Designing a minibinder against a bacterial pyridoxamine 5'-phosphate oxidase family protein

The surface that the binder covers on this bacterial protein, a member of the pyridoxamine 5'-phosphate oxidase family, is built from strands, two helical segments and nearby loops. It mixes positive charges and polar groups with greasy leucine and methionine side chains. The binder has 94 residues and lays its second helix across this surface. All structures and outcomes here are computed, and none is measured.

Target sequence: MRETMIRLLKESRSCVLATCSRNQPHCSLMAYLTDESGQTVYMITQRGSRKFQNMQENPLVSLLVDTRERGETPHMSPVRALTVYGRFQSLEDGTKREEILRRLLDGHPHLSALAAYPDAEVFAIRLQSFLLLDGVTDAYFENLQ

Starting binder sequence: GEWEAIEIAVEKNGKRRIVRIRYRNLTPEIERALDAMVAIAEGYLAQIAAQNLSDEEIDALLTDAREDLLTVYASASPSDDPDPPITISVEVLN

Modelled complex:
């Protein structure tokens, strides 16, 4: 089941990132890169953004990925929704940061304009757990520890 | 063609902040992008108007707005066009 959840995360191109500070939630649509192990995702934003300031004050985040936008238009394809619980982590190694940025831009070329801002910053979210809703009746939970 | 502009503004804490979207050569794709951009700007500015936010909080929200606007623009203009049909600015006056 963990492998299925990681595959869903890797196959998706964007997610909803939920951040919160002072009881005010904030949702953002984010492109991301998943590492090989499926235990970390990488994103880019501006240090001056509300989402980044939220994560500085409260590093706990959630991601939501779903299959509503996949493939052809079969009316009856089961919708799967993956909720990911995680923690913001800064990237301190400049070499790793540059490699991750290159990979992010390879997969999401539209991010090049964002990356050109002087306060653009690549960051990580360390994944802590998964909750998969598979159709109407099935649910699976996985703690990544 | 000639440039046209849509301006959406909020005045708060003695400062006026303007999201300005300039466009030309209107096509159906550009028109859809403009509609989405206006909706994004209106949503953020309405949120700012409705809350008692500091200047720092307002500027942080407008930074998120800029990221959303860039995403819509990139979706509407996927080419490496050196003469883009839409430009966006977020300005503070005062």
């Amino acid at each position: 089941m963990r492998e299925t959840m990681i595959r869903l995360l890797k196959e998706s191109r964007s997610c909803v990132l939920a951040t919160c500070s002072r009881n005010q939630p904030h949702c953002s649509l984010m492109a991301y890169l998943t590492d090989e192990s499926g235990q970390t995702v990488y994103m880019i934003t501006q240090r001056g953004s509300r989402k980044f300031q939220n994560m500085q004050e409260n590093p706990l985040v959630s991601l939501l990925v779903d299959t509503r936008e996949r493939g052809e238009t079969p009316h009856m394809s089961p919708v799967r929704a993956l909720t990911v619980y995680g923690r913001f982590q800064s990237l301190e190694d400049g070499t790793k940061r540059e490699e991750i940025l290159r990979r992010l831009l390879d997969g999401h070329p539209h991010l090049s304009a964002l990356a050109a801002y002087p306060d653009a910053e690549v960051f990580a979210i360390r994944l802590q757990s998964f909750l998969l809703l598979d159709g109407v009746t099935d649910a699976y939970f996985e703690n990544l520890q | 063609g000639e440039w046209e502009a849509i301006e959406i503004a909020v005045e708060k804490n003695g400062k006026r902040r303007i999201v300005r979207i300039r466009y030309r050569n209107l096509t159906p794709e550009i028109e859809r992008a403009l509609d989405a951009m206006v909706a994004i700007a209106e949503g953020y500015l309405a949120q700012i108007a409705a809350q008692n936010l500091s200047d720092e909080e307002i500027d942080a929200l407008l930074t998120d707005a800029r990221e959303d606007l860039l995403t819509v623009y990139a979706s509407a203009s996927p080419s490496d066009d050196p003469d883009p049909p839409i430009t966006i600015s977020v300005e503070v006056l005062n």

At the start, the binder's Ala60 and Leu61 lie against the target's Arg50, while its Asp64 and Glu67 form salt bridges with the target's Lys51. Each variant is built on the best design so far and compared with it. Swaps always name binder residues.

When Ala60Gln is modeled, the complex is greatly destabilized, and no reliable pose emerges. The binder's Ala60 rests against the target's Arg50, and their backbones share a hydrogen bond. Backbones must come close to bond this way, so the likely problem is that glutamine needs more room than the site offers. The starting design stays.

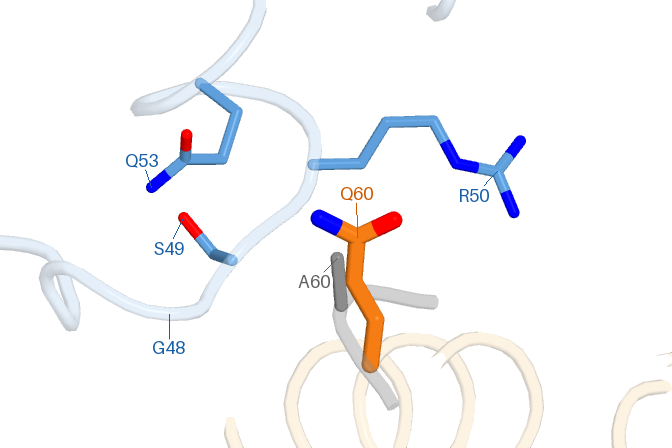
Ala60Gln beside the target's Gly48, Ser49, Arg50 and Gln53, with the old side chain gray, the new one orange and target residues blue. In every panel, a dashed line is a polar contact in that particular model; the text goes by what most predictions agree on, which may be fewer bonds.

The next variant pairs Arg66Leu with Ser77Ala, and the model says it strengthens the interface. Leucine gives up arginine's hydrogen bonds to the target's Gln46 and Tyr117 but still leans on the tyrosine, and the binder's Leu70 gains contact with the target's Leu114. Position 77, in a loop, makes no lasting contact before or after. Better nonpolar packing may offset the lost bonds, though neither swap can be credited alone. Both are carried forward.

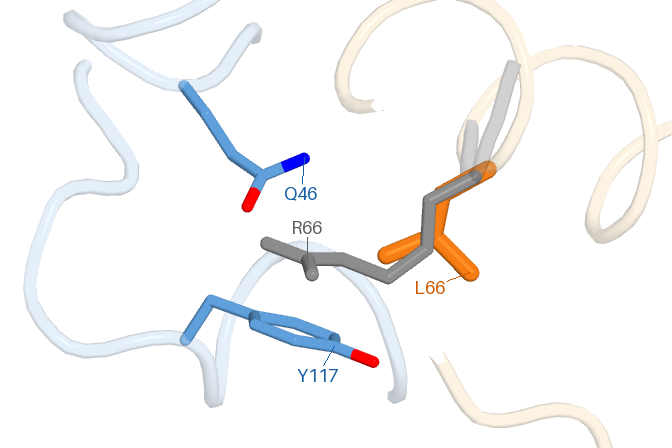
Arg66Leu with the target's Gln46 and Tyr117.

The predicted outcome of Thr63Ile with Glu67Leu is a large loss, leaving no dependable pose. The binder's Thr63 sits against the target's Gln46, Gly48 and Ser49. Its Glu67 hydrogen-bonds to the target's Thr45 and Gln46 and pairs with Lys51. Leucine can make none of these polar links and would plausibly leave their partners unsatisfied, although isoleucine may contribute to the loss. Both swaps are dropped.

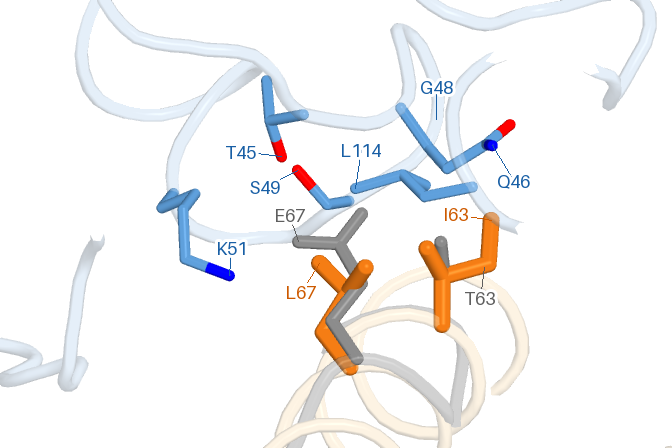
Glu67Leu and Thr63Ile among the target's Thr45, Gln46, Gly48, Ser49, Lys51 and Leu114.

The binder bearing Leu66Arg, Leu70Lys, Thr71Val and Ala74Ser is predicted to hold the target better than the best design so far. The restored Arg66 again hydrogen-bonds to the target's Gln46 and Tyr117. Thr71 only grazed the target's Leu29, whereas valine, similar in shape but wholly nonpolar, nestles against both Leu29 and Met30. Lys70 leaves the target's Leu114 and just brushes His110, which position 74 still touches.

Elsewhere, the binder's Tyr44 meets the target's His26, and its Asp68 bonds to the backbone of the target's Leu29, while its Thr63 and Glu67 each lose a contact. Valine suits this greasy patch, but the gain belongs to the whole set, and all four swaps are kept.

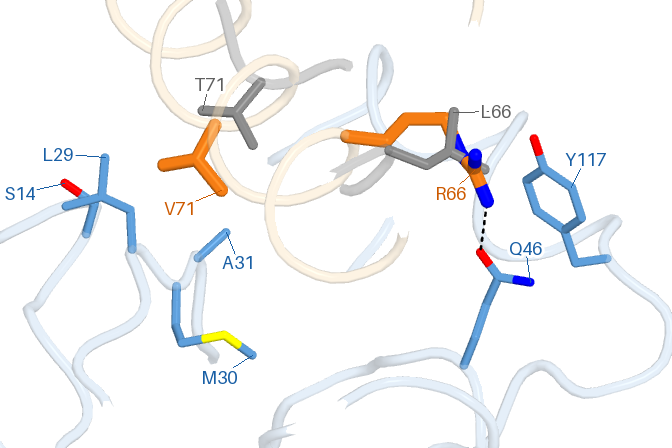
Thr71Val and Leu66Arg with the target's Ser14, Leu29, Met30, Ala31, Gln46 and Tyr117.

Leu61His and Pro78Phe together sharply weaken predicted binding, and the model cannot place the binder with confidence. The binder's Leu61 lies along the target's Arg50, whose hydrocarbon stem may suit leucine better than a polar ring. Pro78 has no stable target contact in this design, but replacing it could loosen its loop. Either swap could be responsible, and neither is kept.

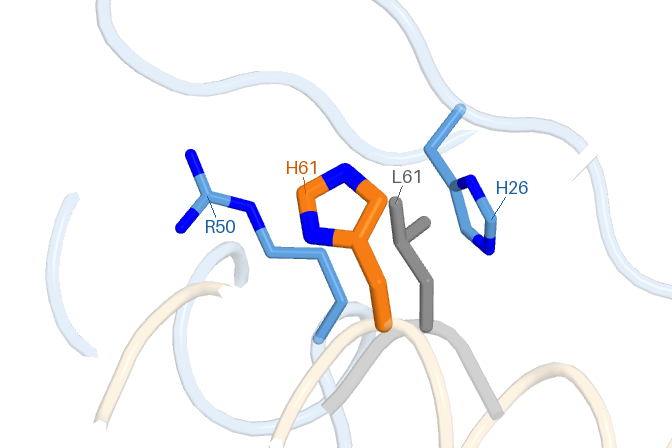
Leu61His near the target's His26 and Arg50.

When Arg66Val, Glu67Asn, Asp68His and Val71Leu are modeled together, the complex is severely destabilized and has no trustworthy pose. Valine cannot make Arg66's hydrogen bonds, asparagine is shorter than Glu67 and uncharged, histidine may not reproduce Asp68's bond to the backbone of the target's Leu29, and leucine adds bulk against the target's Leu29 and Met30. With so much disturbed, no single cause can be picked out. The set is discarded.

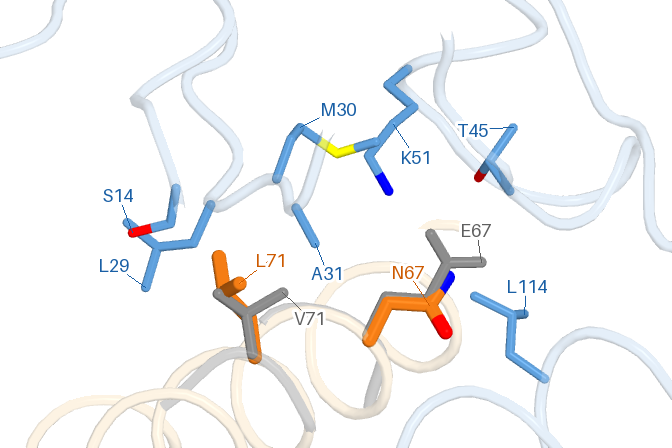
Glu67Asn and Val71Leu, laid onto the earlier pose, with the target's Ser14, Leu29, Met30, Ala31, Thr45, Lys51 and Leu114.

The model says Asp64Asn with Pro84Val greatly weakens the interface. The binder's Asp64 hydrogen-bonds to the target's His26 and to the backbone of Arg50 and Lys51, besides forming its salt bridge. In the variant the binder adopts a different pose, with Asn64 against the target's Arg13 instead. Position 84 has no steady contact in either form. Losing the carboxylate is the likelier cause, since a negative charge suits backbone NH groups and a lysine, but it is not tested alone. Neither swap stays.

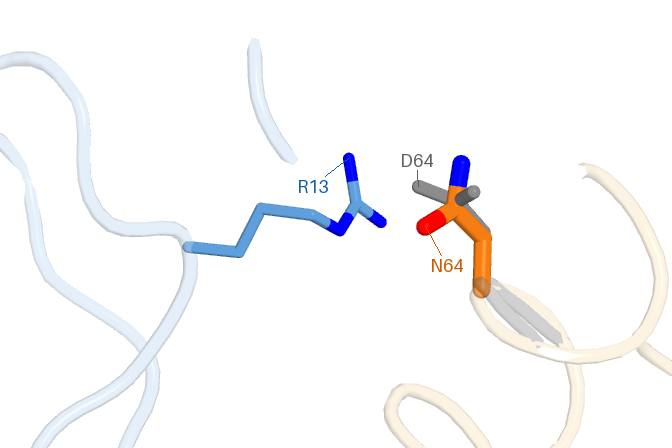
Asp64Asn and the target's Arg13, with the old binder laid onto the new pose.

For Gly43Met, Ala60Gln, Val71Ile and Ser79Asn together, the predicted outcome is a heavy loss with no settled pose. The binder's Gly43, in the first helix, has no regular target contact, its Val71 touches the target's Leu29 and Met30, and its Ser79 touches the target's Pro109. Ala60Gln was already very damaging by itself, so this variant says little about the other three swaps. All are dropped.

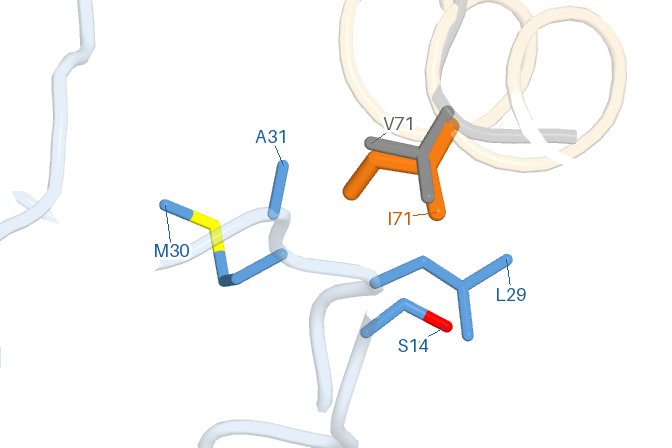
Val71Ile, laid onto the earlier pose, near the target's Ser14, Leu29, Met30 and Ala31.

The binder bearing Ser89Glu is predicted to stick far worse than the best design so far. Position 89 lies in the binder's third strand, and neither side chain makes sustained contact with the target. The contacts do not explain this result, and serine stays.

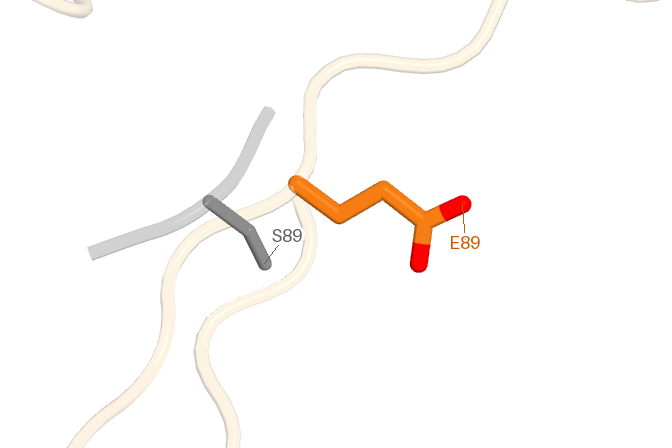
Ser89Glu, with no target residue close enough to be drawn.

Ala60Ser, Asp64Tyr, Arg66Lys and Glu67Lys together drastically weaken predicted binding, and no convincing pose remains. Both acids that pair with the target's Lys51 are gone, one replaced by a bulky ring and the other by a positive charge that should repel it. The swaps at 60 and 66 also alter contacts with the target's Arg50, Gln46 and Tyr117. The lost charge complementarity is a reasonable suspect, and the variant is set aside.

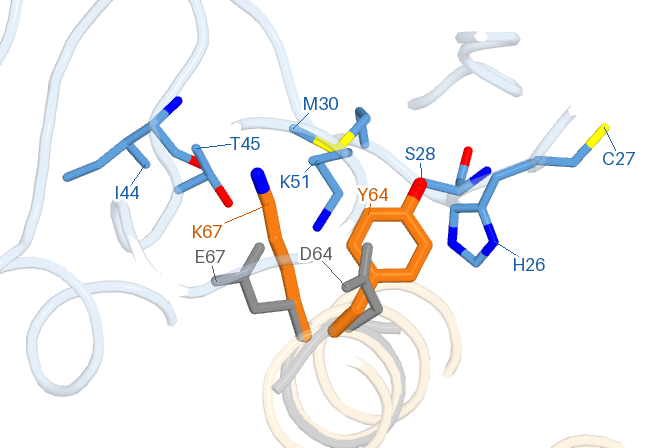
Glu67Lys and Asp64Tyr, laid onto the earlier pose, with the target's His26, Cys27, Ser28, Met30, Ile44, Thr45 and Lys51.

When Asp80Pro is modeled, the complex is strongly destabilized and its pose becomes uncertain. The binder's Asp80 is a loop residue without a steady target contact, so no lost interaction accounts for this. Proline restricts the backbone and may force the loop into an unsuitable shape. Aspartate is retained.

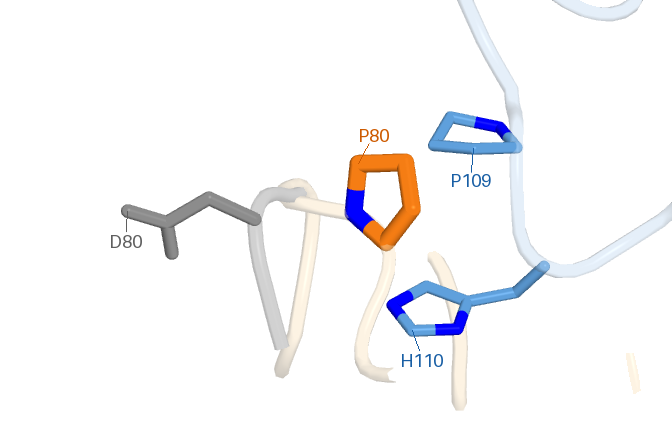
Asp80Pro, laid onto the earlier pose, near the target's Pro109 and His110.

The model says Glu67Gln with Ser75Leu strengthens the interface. Glutamine trades the salt bridge to the target's Lys51 for a hydrogen bond, keeps the bond to Thr45 and the contact with Leu114, and now touches Met30. Its backbone partner shifts from the target's Gln46 to Ile44. An amide can both donate and accept hydrogen bonds, which may suit this pocket, and the charge at 67 appears dispensable.

Leu75 reaches the target's Arg13 and Ser14, where serine made no lasting contact. The binder's Arg66 and Lys70 gain packing against the target's Tyr117 and Leu111, respectively, while its Asp68 and Ser74 lose some. The two swaps share the credit and are carried forward.

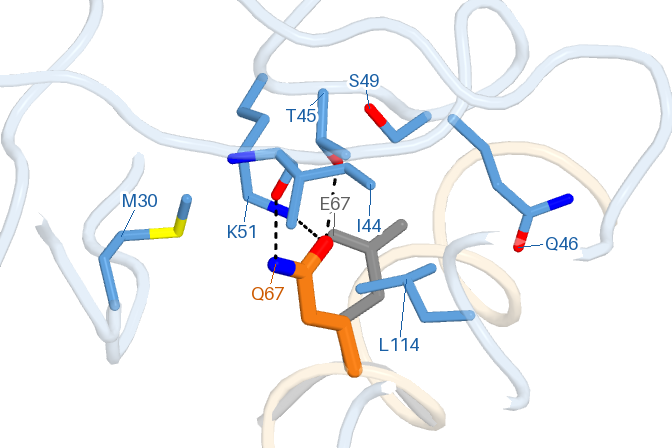
Glu67Gln among the target's Met30, Ile44, Thr45, Gln46, Ser49, Lys51 and Leu114.

The predicted outcome of Pro78Asn with Asp81Asn is a large loss. In the best design so far, the backbone of the binder's Pro78 hydrogen-bonds to the target's His110. Asn78 loses that bond and only skims the target's Arg13, while position 81 grazes His110 either way. A displaced loop is a plausible explanation, and both swaps are dropped.

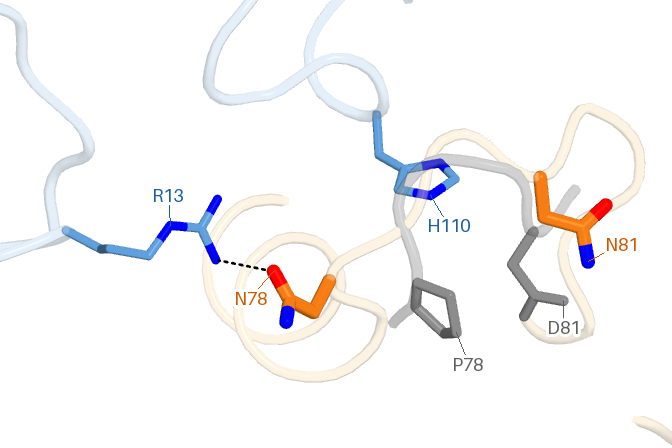
Pro78Asn and Asp81Asn with the target's Arg13 and His110.

The binder bearing Tyr44Ser is predicted to stick about as well as the best design so far. Serine loses the ring's contact with the target's His26. The binder's Gln67 and Lys70 also lose contacts with the target's Met30 and Leu111, while its Ser74 and Ser79 pick up Leu111 and Pro109. The tyrosine's contact seems expendable, but with nothing gained, Tyr44 stays.

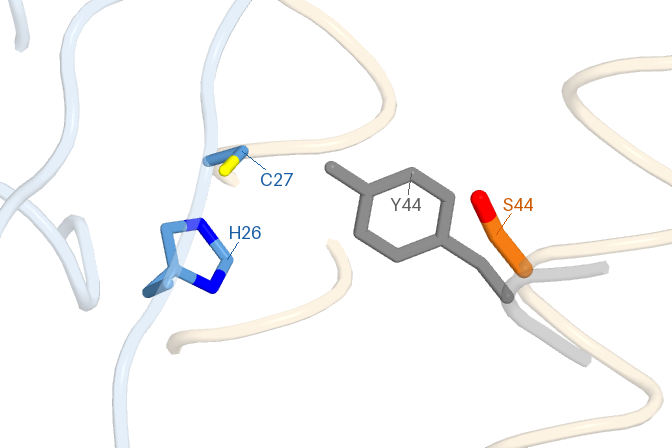
Tyr44Ser beside the target's His26 and Cys27.

Ala60Gly and Pro78Glu together greatly weaken predicted binding. Glycine keeps the backbone bond to the target's Arg50 but loses alanine's packing, and it tends to destabilize helices. Glu78 loses the bond to the target's His110. Either change could matter, and neither is adopted.

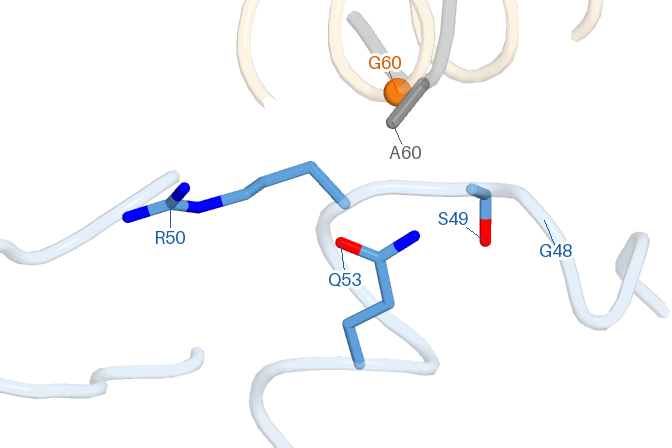
Ala60Gly near the target's Gly48, Ser49, Arg50 and Gln53.

When Pro78Ser is modeled alone, the complex is destabilized, though less severely than in the preceding variant. Serine preserves the backbone bond to the target's His110. The target's Leu111 changes partner from the binder's Lys70 to Ser74, but that also happened harmlessly with Tyr44Ser. The contacts thus explain little, and proline's rigidity may be what counts. Pro78 remains.

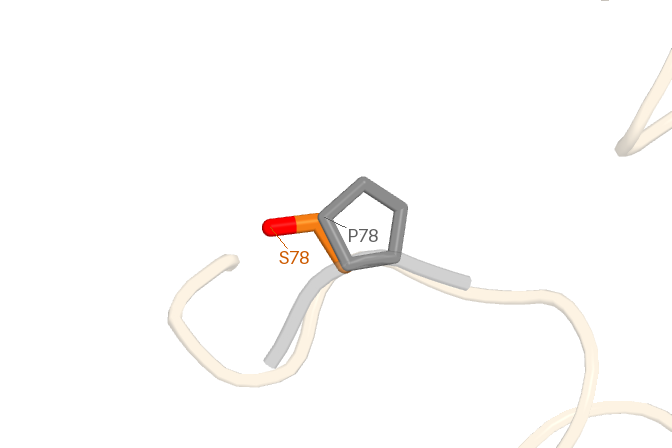
Pro78Ser, with no target residue near enough to be drawn.

The model says Thr63Leu strengthens the interface. Leucine touches the same target residues as threonine: Gln46, Gly48 and Ser49. It may fill the space more fully, and it favors a helix more than threonine or isoleucine, which branch next to the backbone. The gain belongs to this single swap, which is kept.

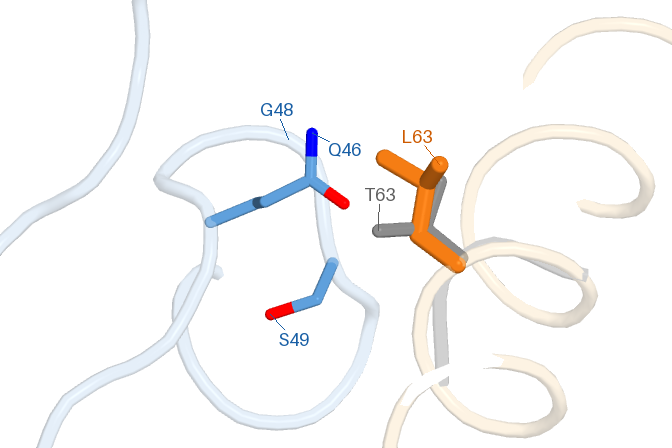
Thr63Leu against the target's Gln46, Gly48 and Ser49.

This last variant is the best overall, with a confidently modeled interface and predicted binding far better than the start. It carries Thr63Leu, Glu67Gln, Leu70Lys, Thr71Val, Ala74Ser, Ser75Leu and Ser77Ala.

Final binder sequence: GEWEAIEIAVEKNGKRRIVRIRYRNLTPEIERALDAMVAIAEGYLAQIAAQNLSDEEIDALLLDARQDLKVVYSLAAPSDDPDPPITISVEVLN

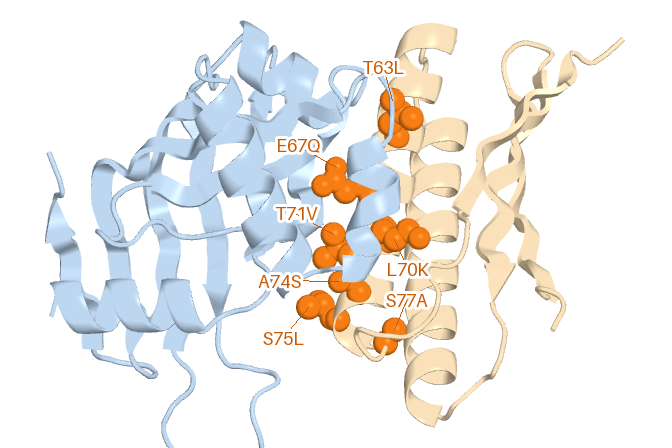
The final complex, with the target pale blue, the binder pale orange and side chains that differ from the start as orange spheres.

Against this target, the predictions favor a helix with a polar core of contacts and nonpolar packing around it. The core is the binder's Asp64, facing the target's His26, Arg50 and Lys51, and a long hydrogen-bonding side chain at 67, glutamine in the best design. Arginine at 66 suits the target's Gln46 and Tyr117, though leucine is tolerated. Around these, the predictions favor a small alanine at 60, leucine at 61 and 63, valine at 71 against the target's Leu29 and Met30, and leucine at 75. Several of these preferences rest on combined swaps.

The predictions also favor keeping the binder's Pro78 in the loop beside the target's His110. They argue against bulk at 60, loss of the acid at 64, and a greasy, shortened or positive side chain at 67. Proline at 80 and glutamate at 89 are also disfavored, even though the residues they replace have no steady contact with the target.